Supplementary Note: Sequential variants of a nanobody against molecular chaperone Tir

The target is molecular chaperone Tir from an unclassified member of the Verrucomicrobiota, and the binder is a nanobody; residues are numbered sequentially along each chain.

Target sequence: MITDAVQQFCQQYGLSGVSMEEGASLNLIIDSIGTLQLDHKAPHFLIGLSKKVENPYLLNARKILARAHFKEPRIKPLHAQLHDDILGFYFIFEEQEIDPSVLSNALDSLTELMSQVFESL

Starting nanobody sequence: QVQLQESGGGSVQAGGSLKLSCAASGRTSGISVMGWFRQAPGQDREFVATITWGGIKIYADSVKGRFTISRDNAKNTGYLQMNSLKPEDTAVYYCAAFVKQADPNALYDVYWGQGTQVTVSS

A model of the two together, with the target as the first chain:
Amino acid sequence: MITDAVQQFCQQYGLSGVSMEEGASLNLIIDSIGTLQLDHKAPHFLIGLSKKVENPYLLNARKILARAHFKEPRIKPLHAQLHDDILGFYFIFEEQEIDPSVLSNALDSLTELMSQVFESL
Amino acid sequence: QVQLQESGGGSVQAGGSLKLSCAASGRTSGISVMGWFRQAPGQDREFVATITWGGIKIYADSVKGRFTISRDNAKNTGYLQMNSLKPEDTAVYYCAAFVKQADPNALYDVYWGQGTQVTVSS
């Protein structure tokens, strides 16, 4: 169940009673890492990480997109987005794919990518 | 098996500051997350801030930039520094501790303090 998986995932960060019914969204500000977004829009589930870039002119969009590429076959396509000064990366999963380990691995991947981008600035 | 005691609540004027403390006792070695939640009259209890054992801090959008969470793992004590307080911050603030169970698929045990009142006058 998506709600059960999200509850287990969120408790590692000290959040309880989280409901992720269809149409629900959750934004968590993780200090030093960025803003975690969870969005349930059936039949899909989004998990993303966004962070403000102080000087977006220093971003190399081609290089960022190349780093977003993941190995086949079990790696979900990663999406990248820059809107104004907010850089975001996200995965879109099918609902049935979601469990706590999927969410944790996704956040680890998003965090690693975001860190690599900011270290290269 | 974890007992939590909050302190540091009180009344202040808008724009003022308070620092809450939460002392944990009992079987504290398993506490992986400490945090603060609040409840205003007629409202549901809402998330304010949490901090993991490793120092990862998570904030509600409404308090980011004004509140700072910290913990001293050696003293088993969590802290919430609340700055630039607004009347909307008026609530009973509850400390929480999250203890991971041996079964990795089980939900964490959550322990609550009895709460401390924070009142912010305009």
């Amino acid at each position: 169940m998506i709600t059960d998986a999200v509850q287990q995932f969120c408790q590692q960060y000290g959040l309880s009673g989280v409901s992720m019914e269809e149409g629900a969204s959750l934004n968590l500000i993780i200090d030093s890492i960025g803003t975690l977004q969870l969005d349930h829009k059936a039949p899909h589930f989004l998990i993303g990480l966004s962070k403000k870039v102080e000087n977006p002119y220093l971003l190399n969009a081609r290089k960022i997109l190349a780093r977003a590429h993941f190995k086949e076959p079990r790696i979900k396509p990663l999406h990248a987005q820059l809107h104004d000064d907010i850089l975001g990366f996200y995965f879109i999963f099918e609902e049935q794919e979601i469990d706590p380990s999927v969410l944790s691995n996704a956040l680890d991947s998003l965090t690693e990518l975001m860190s690599q981008v900011f270290e290269s600035l | 098996q974890v007992q939590l005691q909050e302190s540091g609540g009180g009344s202040v004027q808008a724009g003022g500051s308070l620092k809450l403390s939460c002392a944990a006792s009992g079987r504290t070695s398993g506490i992986s997350v400490m945090g603060w939640f609040r409840q205003a009259p007629g409202q549901d209890r809402e998330f304010v801030a949490t901090i993991t054992w490793g120092g990862i801090k998570i904030y509600a959008d409404s308090v980011k930039g004004r509140f700072t969470i910290s913990r001293d793992n050696a003293k088993n004590t969590g802290y919430l520094q609340m700055n630039s307080l607004k009347p909307e911050d008026t609530a009973v603030y509850y400390c929480a501790a999250f203890v991971k169970q041996a079964d990795p698929n089980a939900l964490y045990d959550v322990y609550w303090g009895q709460g401390t009142q924070v009142t912010v006058s305009s």

All structures and effects described here are computer predictions, and none has been tested at the bench.

1. The first variant carried a single change, Y59K, in the second complementarity-determining loop (CDR2) of the nanobody. The complex of the starting sequence could not be modelled with confidence, so no contacts could be assigned to Tyr59. The variant ranked better than the starting sequence and became the parent sequence. In its modelled complex, Lys59 packed against target Ile29, shared a backbone-to-backbone hydrogen bond with it, and formed a salt bridge with target Asp31. The pairing of opposite charges probably contributed to the gain.

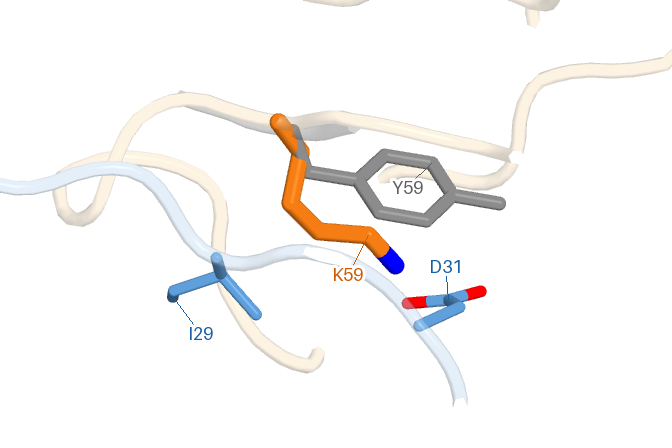
Close-up of Y59K, with the old side chain in gray, the new one in orange and target residues Ile29 and Asp31 in blue. In every panel, a dashed line is a polar contact in that particular model; the text goes by what most predictions agree on, which may be fewer bonds.

2. Two CDR2 changes were combined next, T52V and I58P. In the parent sequence, Thr52 only grazed target Gln12, whereas Ile58 packed against target Tyr13, Leu28 and Ile30. The predicted effect was strongly negative, and the parent sequence was retained. The variant gave no reliable complex from which new contacts could be read. Proline is more rigid than isoleucine and has a smaller hydrophobic side chain, which may have disturbed the contact with Tyr13 and its neighbors, but the two changes were not separated.

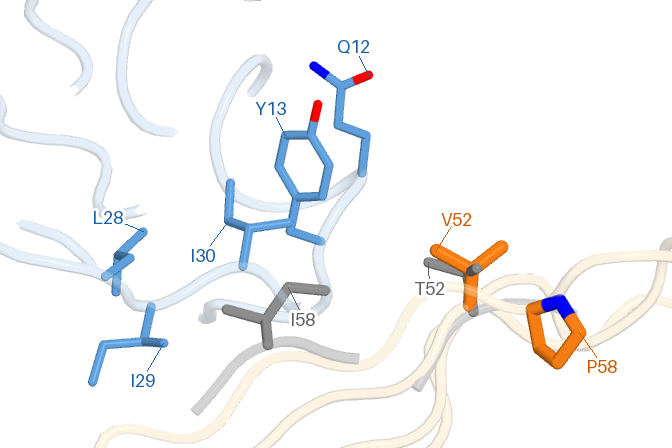
Close-up of I58P and T52V laid onto the pose of the earlier design, with target residues Gln12, Tyr13, Leu28, Ile29 and Ile30.

3. The third variant joined I58V in CDR2 to F98L in CDR3. Ile58 made the hydrophobic contacts described above, and Phe98 packed against target Gly14, Leu15 and Ser16. This pair was predicted to weaken binding by a large margin, so neither change was kept. Again, no dependable placement was obtained. Valine is smaller than isoleucine, and leucine lacks the aromatic ring of phenylalanine; either loss could have mattered, and the result does not say which.

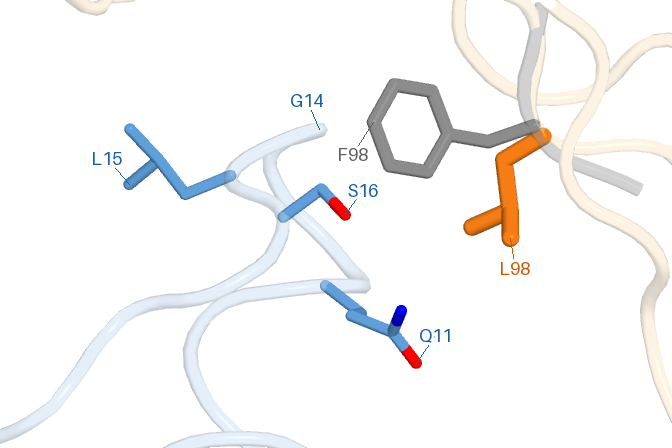
Close-up of F98L laid onto the pose of the earlier design, with target residues Gln11, Gly14, Leu15 and Ser16.

4. In the next variant, F98Y was made alone, at the CDR3 position whose phenylalanine rested on target Gly14, Leu15 and Ser16. The variant ranked level with the parent sequence, which was left unchanged. Tyr98 kept its packing on Gly14 and gained a side-chain hydrogen bond to the backbone of that residue, but its contacts with Leu15 and Ser16 were no longer seen. The new polar contact may simply have offset the lost packing.

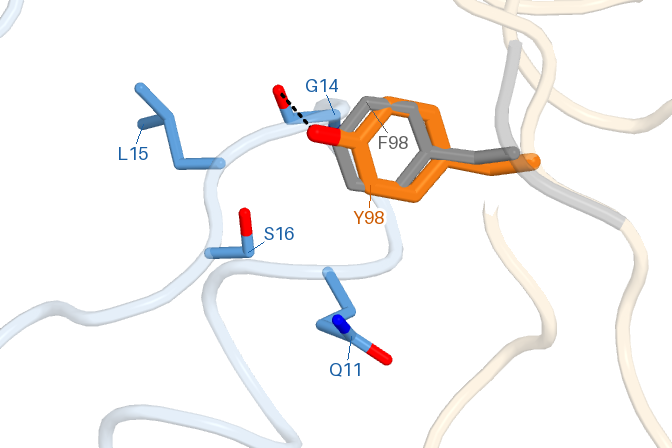
Close-up of F98Y, with target residues Gln11, Gly14, Leu15 and Ser16.

5. I58L in CDR2 was then paired with Y108I in CDR3. Ile58 occupied the hydrophobic patch of target Tyr13, Leu28 and Ile30, while Tyr108 packed on target Gln11 and hydrogen-bonded to it through its own backbone. The variant ranked far lower than the parent sequence and was not carried forward. Its binding mode could not be modelled with confidence. Leucine and isoleucine are similar in size and hydrophobicity, so those properties alone do not explain the result, and the share due to Y108I is unknown.

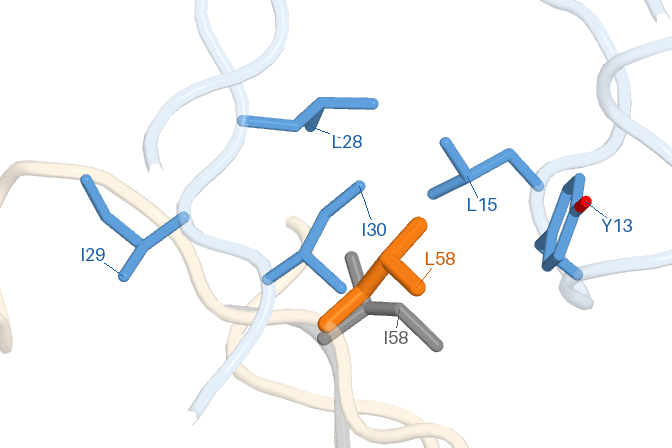
Close-up of I58L, with target residues Tyr13, Leu15, Leu28, Ile29 and Ile30.

6. The sixth variant combined I58L with K59Y, two neighboring CDR2 changes, the second of which restored the starting residue. Ile58 packed on target Tyr13, Leu28 and Ile30; Lys59 held its backbone hydrogen bond and packing with target Ile29 and its salt bridge with target Asp31. Binding was predicted to weaken greatly, and the parent sequence stood. No trustworthy contacts emerged for either new residue. Tyrosine cannot replace the positive charge of lysine opposite Asp31, which is a likely part of the loss, although I58L may also have contributed.

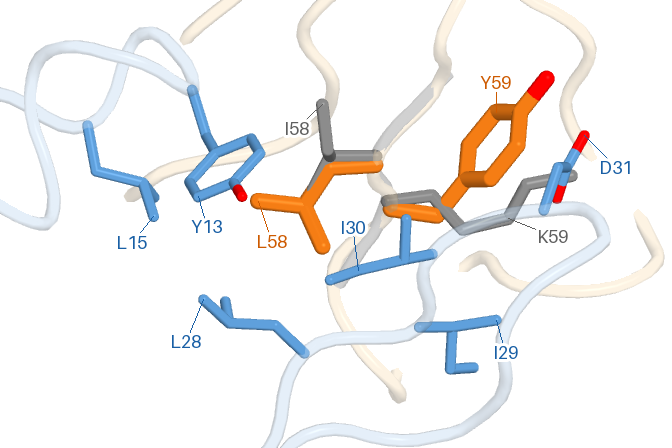
Close-up of I58L and K59Y laid onto the pose of the earlier design, with target residues Tyr13, Leu15, Leu28, Ile29, Ile30 and Asp31.

7. K57H altered one CDR2 residue. Lys57 packed on target Asp31 and shared a backbone-to-backbone hydrogen bond with it. The predicted effect was negative and large, and Lys57 was retained. The variant's complex was too uncertain to show what His57 would touch. Histidine is shorter than lysine and usually carries little positive charge at neutral pH, so it is probably a poorer partner for the acidic Asp31.

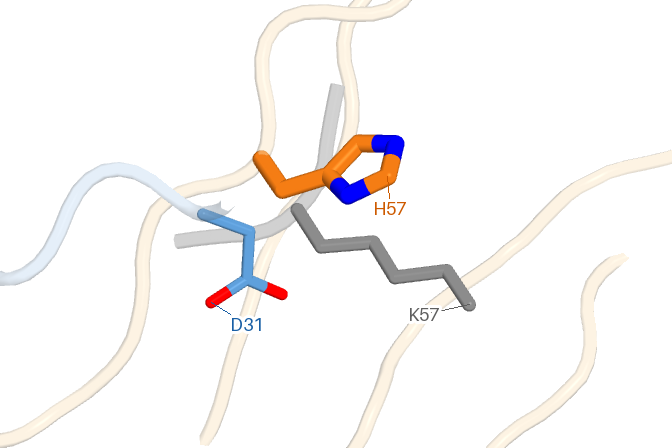
Close-up of K57H, with target residue Asp31.

8. Two adjacent CDR3 residues were changed together in L107W and Y108H. Leu107 packed on target Gln7, Gln8 and Gln11, all on one helix, and Tyr108 contributed packing and a backbone hydrogen bond at Gln11. This variant ranked worse than the parent sequence, which was kept. No reliable pose was available to show the fate of these contacts. The larger tryptophan may have fitted poorly, or the smaller, more polar histidine may have packed less well than tyrosine; the pair does not distinguish these possibilities.

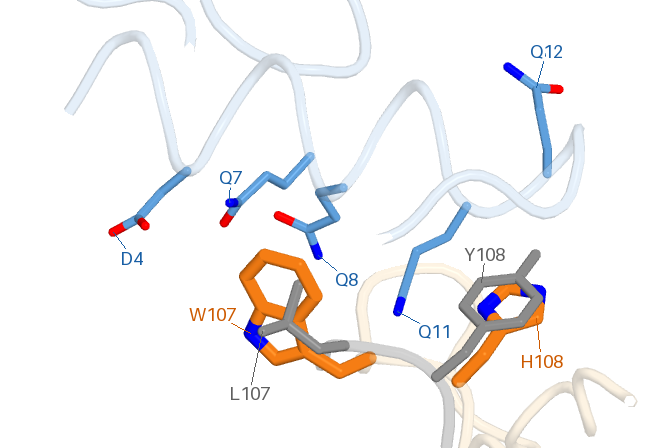
Close-up of L107W and Y108H, with target residues Asp4, Gln7, Gln8, Gln11 and Gln12.

9. I58L appeared once more, this time with Y108P in CDR3. The parent residues were Ile58, set against target Tyr13, Leu28 and Ile30, and Tyr108, held to target Gln11 by packing and a backbone hydrogen bond. The variant ranked much worse and was dropped. Its contacts could not be assigned. Proline removes the large aromatic side chain of tyrosine and stiffens the loop, a plausible source of harm, but I58L was present as well.

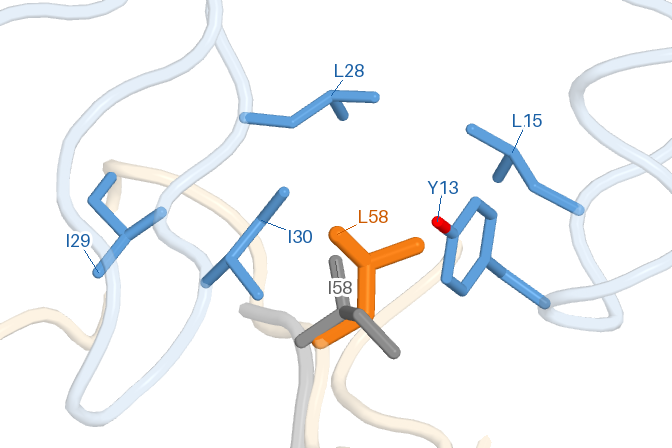
Close-up of I58L, with target residues Tyr13, Leu15, Leu28, Ile29 and Ile30.

10. P104I was a lone change in CDR3, where Pro104 made only marginal contact with target Gln8. It was predicted to weaken binding severely, and Pro104 stayed in the parent sequence. No confident complex was obtained. So slight a contact does not account for so large an effect; one possibility is that the rigid proline helps to hold the loop in shape.

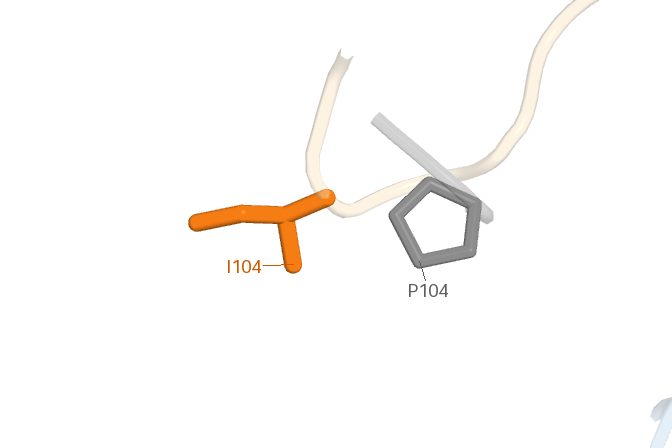
Close-up of P104I laid onto the pose of the earlier design, with no target residue near enough to be drawn.

11. I56M in CDR2 was combined with L107N in CDR3. Ile56 just reached target Ile30, while Leu107 packed on target Gln7, Gln8 and Gln11. The variant ranked higher than the parent sequence and replaced it. Met56 now packed on both Tyr13 and Ile30, whereas Asn107 retained only Gln11, and Phe98 lost its contact with Leu15. The longer, flexible methionine may have favored the hydrophobic patch, although the separate effect of L107N is not known.

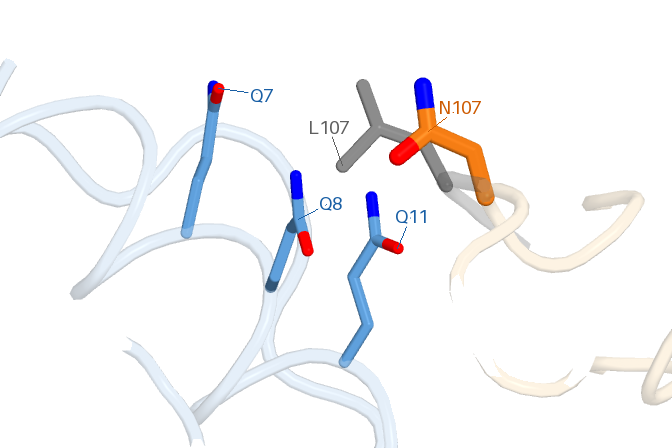
Close-up of L107N, with target residues Gln7, Gln8 and Gln11.

12. On this new parent sequence, I58F in CDR2 was joined to F98Y in CDR3. Ile58 now packed on target Tyr13 and Ile30, and Phe98 on target Gly14 and Ser16. The predicted effect was positive, and both changes were carried forward. Phe58 kept the contacts of Ile58. Tyr98 kept its packing and added side-chain hydrogen bonds to the Gly14 backbone and to Ser16, while Val33 in CDR1 lost its contact with Gly14. The added polar contacts and the aromatic ring at position 58 are both reasonable explanations, and the pair does not apportion credit.

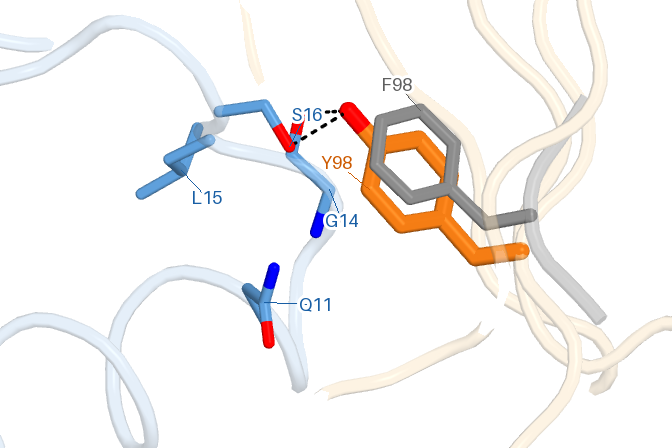
Close-up of F98Y, with target residues Gln11, Gly14, Leu15 and Ser16.

13. The next variant reversed two earlier changes through K59Y and Y98F. Lys59 supplied the salt bridge to target Asp31 and the backbone hydrogen bond and packing at target Ile29; Tyr98 supplied hydrogen bonds to target Gly14 and Ser16 as well as packing. The variant ranked lower, and the parent sequence was unaltered. Tyr59 preserved the Ile29 contacts and packed on Asp31, but without a salt bridge. Phe98 still packed on Gly14 and Ser16 but made no hydrogen bonds, and the backbone hydrogen bond from Asn105 to Gln8 disappeared. Loss of charge pairing and of polar contacts together probably explains the decline.

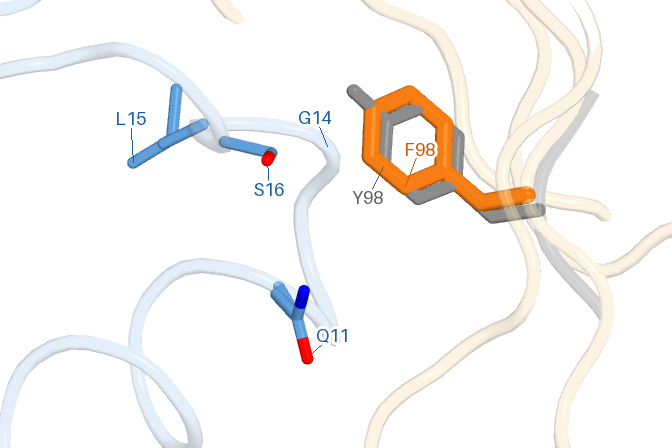
Close-up of Y98F, with target residues Gln11, Gly14, Leu15 and Ser16.

14. A106G removed a methyl group from CDR3 at a residue with no steady contact to the target. The predicted effect was negligible, and Ala106 was kept. Gly106 came only marginally close to target Gln8, while Tyr98 gained packing on Gln11. So small a change at a position with little contact would be expected to matter little.

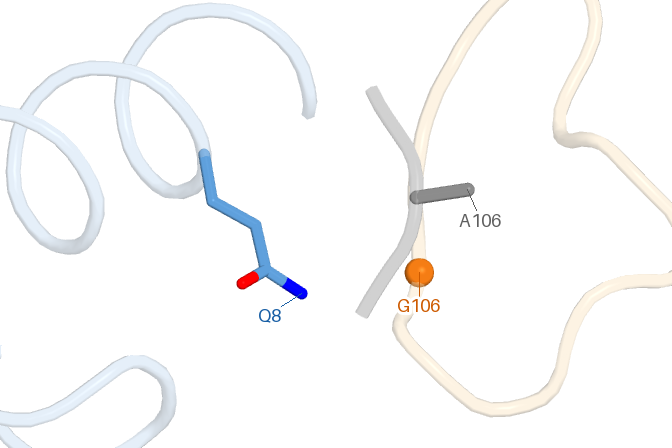
Close-up of A106G, with the old binder laid onto the new pose and target residue Gln8.

15. T50S in CDR2 was paired with N107L, which restored the leucine of the starting sequence in CDR3. Thr50 hydrogen-bonded through its side chain to the backbone of target Tyr13 and packed on target Gly14; Asn107 scarcely met target Gln8 and Gln11. The pair was predicted to strengthen binding, and it was adopted. Ser50 reproduced the contacts of Thr50, and Leu107 packed on Gln7, Gln8 and Gln11. Val33 regained Gly14, Thr52 reached Tyr13 and Tyr98 reached Gln11, although the Asn105 hydrogen bond to Gln8 was lost. The broader packing of leucine is the likelier reason, but T50S was not tested alone.

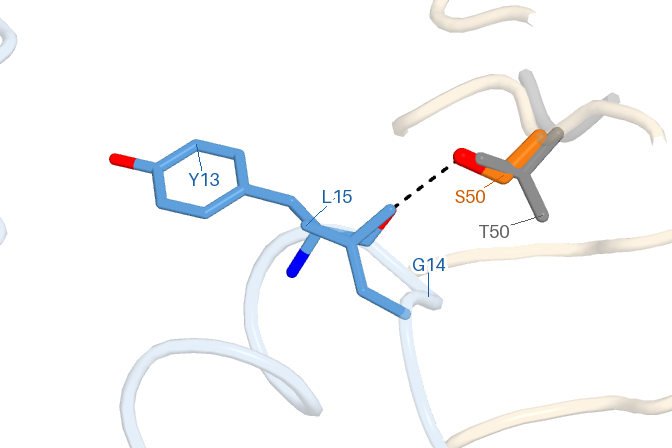
Close-up of T50S, with target residues Tyr13, Gly14 and Leu15.

The variant with T50S and N107L was the best design overall and ranked far better than the starting sequence. It differs from the start by T50S, I56M, I58F, Y59K and F98Y, and its complex was modelled with confidence.

Final nanobody sequence: QVQLQESGGGSVQAGGSLKLSCAASGRTSGISVMGWFRQAPGQDREFVASITWGGMKFKADSVKGRFTISRDNAKNTGYLQMNSLKPEDTAVYYCAAYVKQADPNALYDVYWGQGTQVTVSS

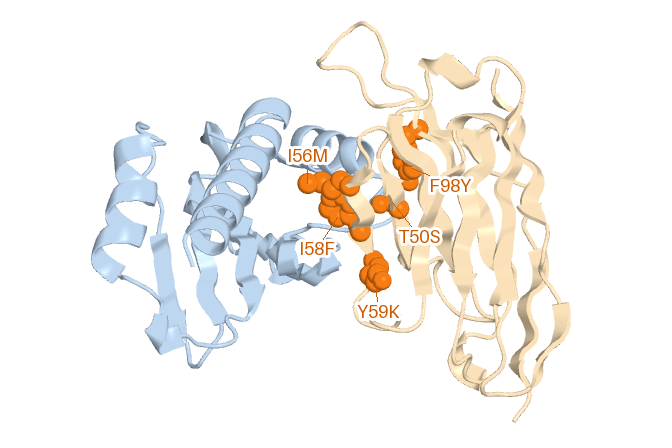
The whole final complex, with the target in pale blue, the binder in pale orange and the side chains that differ from the start as orange spheres.

Taken together, the predictions favor a binder that meets three features of this target. The first is the acidic Asp31 beside Ile29, which favors lysine at binder positions 57 and 59. Y59K helped on its own and K57H was strongly unfavorable on its own; both variants that returned position 59 to tyrosine also ranked lower, though each carried a second change.

The second is the hydrophobic surface around Tyr13 and Ile30, which is met by positions 56 and 58. Methionine at 56 and phenylalanine at 58 appeared in improved variants, whereas proline, valine and leucine at 58 appeared only in much poorer ones. Every change at these two positions had a partner, so the preferences remain provisional. Nearby, a small hydroxyl residue at position 50 can hydrogen-bond to the Tyr13 backbone, and serine and threonine did so alike.

The third is the stretch from Gln7 to Ser16, which is covered by CDR3. An aromatic residue suits position 98; tyrosine adds hydrogen bonds at Gly14 and Ser16, but its advantage over phenylalanine appeared only in combination, since F98Y alone was neutral in an earlier parent sequence. Leucine at 107 gives broad packing on the glutamines, yet asparagine was also present in an improved variant, so that preference is tentative. Tyrosine at 108 is best retained, as isoleucine, histidine and proline all accompanied losses. Proline at 104 should also be kept, even though its contacts do not explain why, while position 106 tolerates glycine. The predictions therefore advise against removing positive charge opposite Asp31, and suggest caution in reshaping the hydrophobic contact at position 58 or disturbing the CDR3 loop at positions 104 and 108.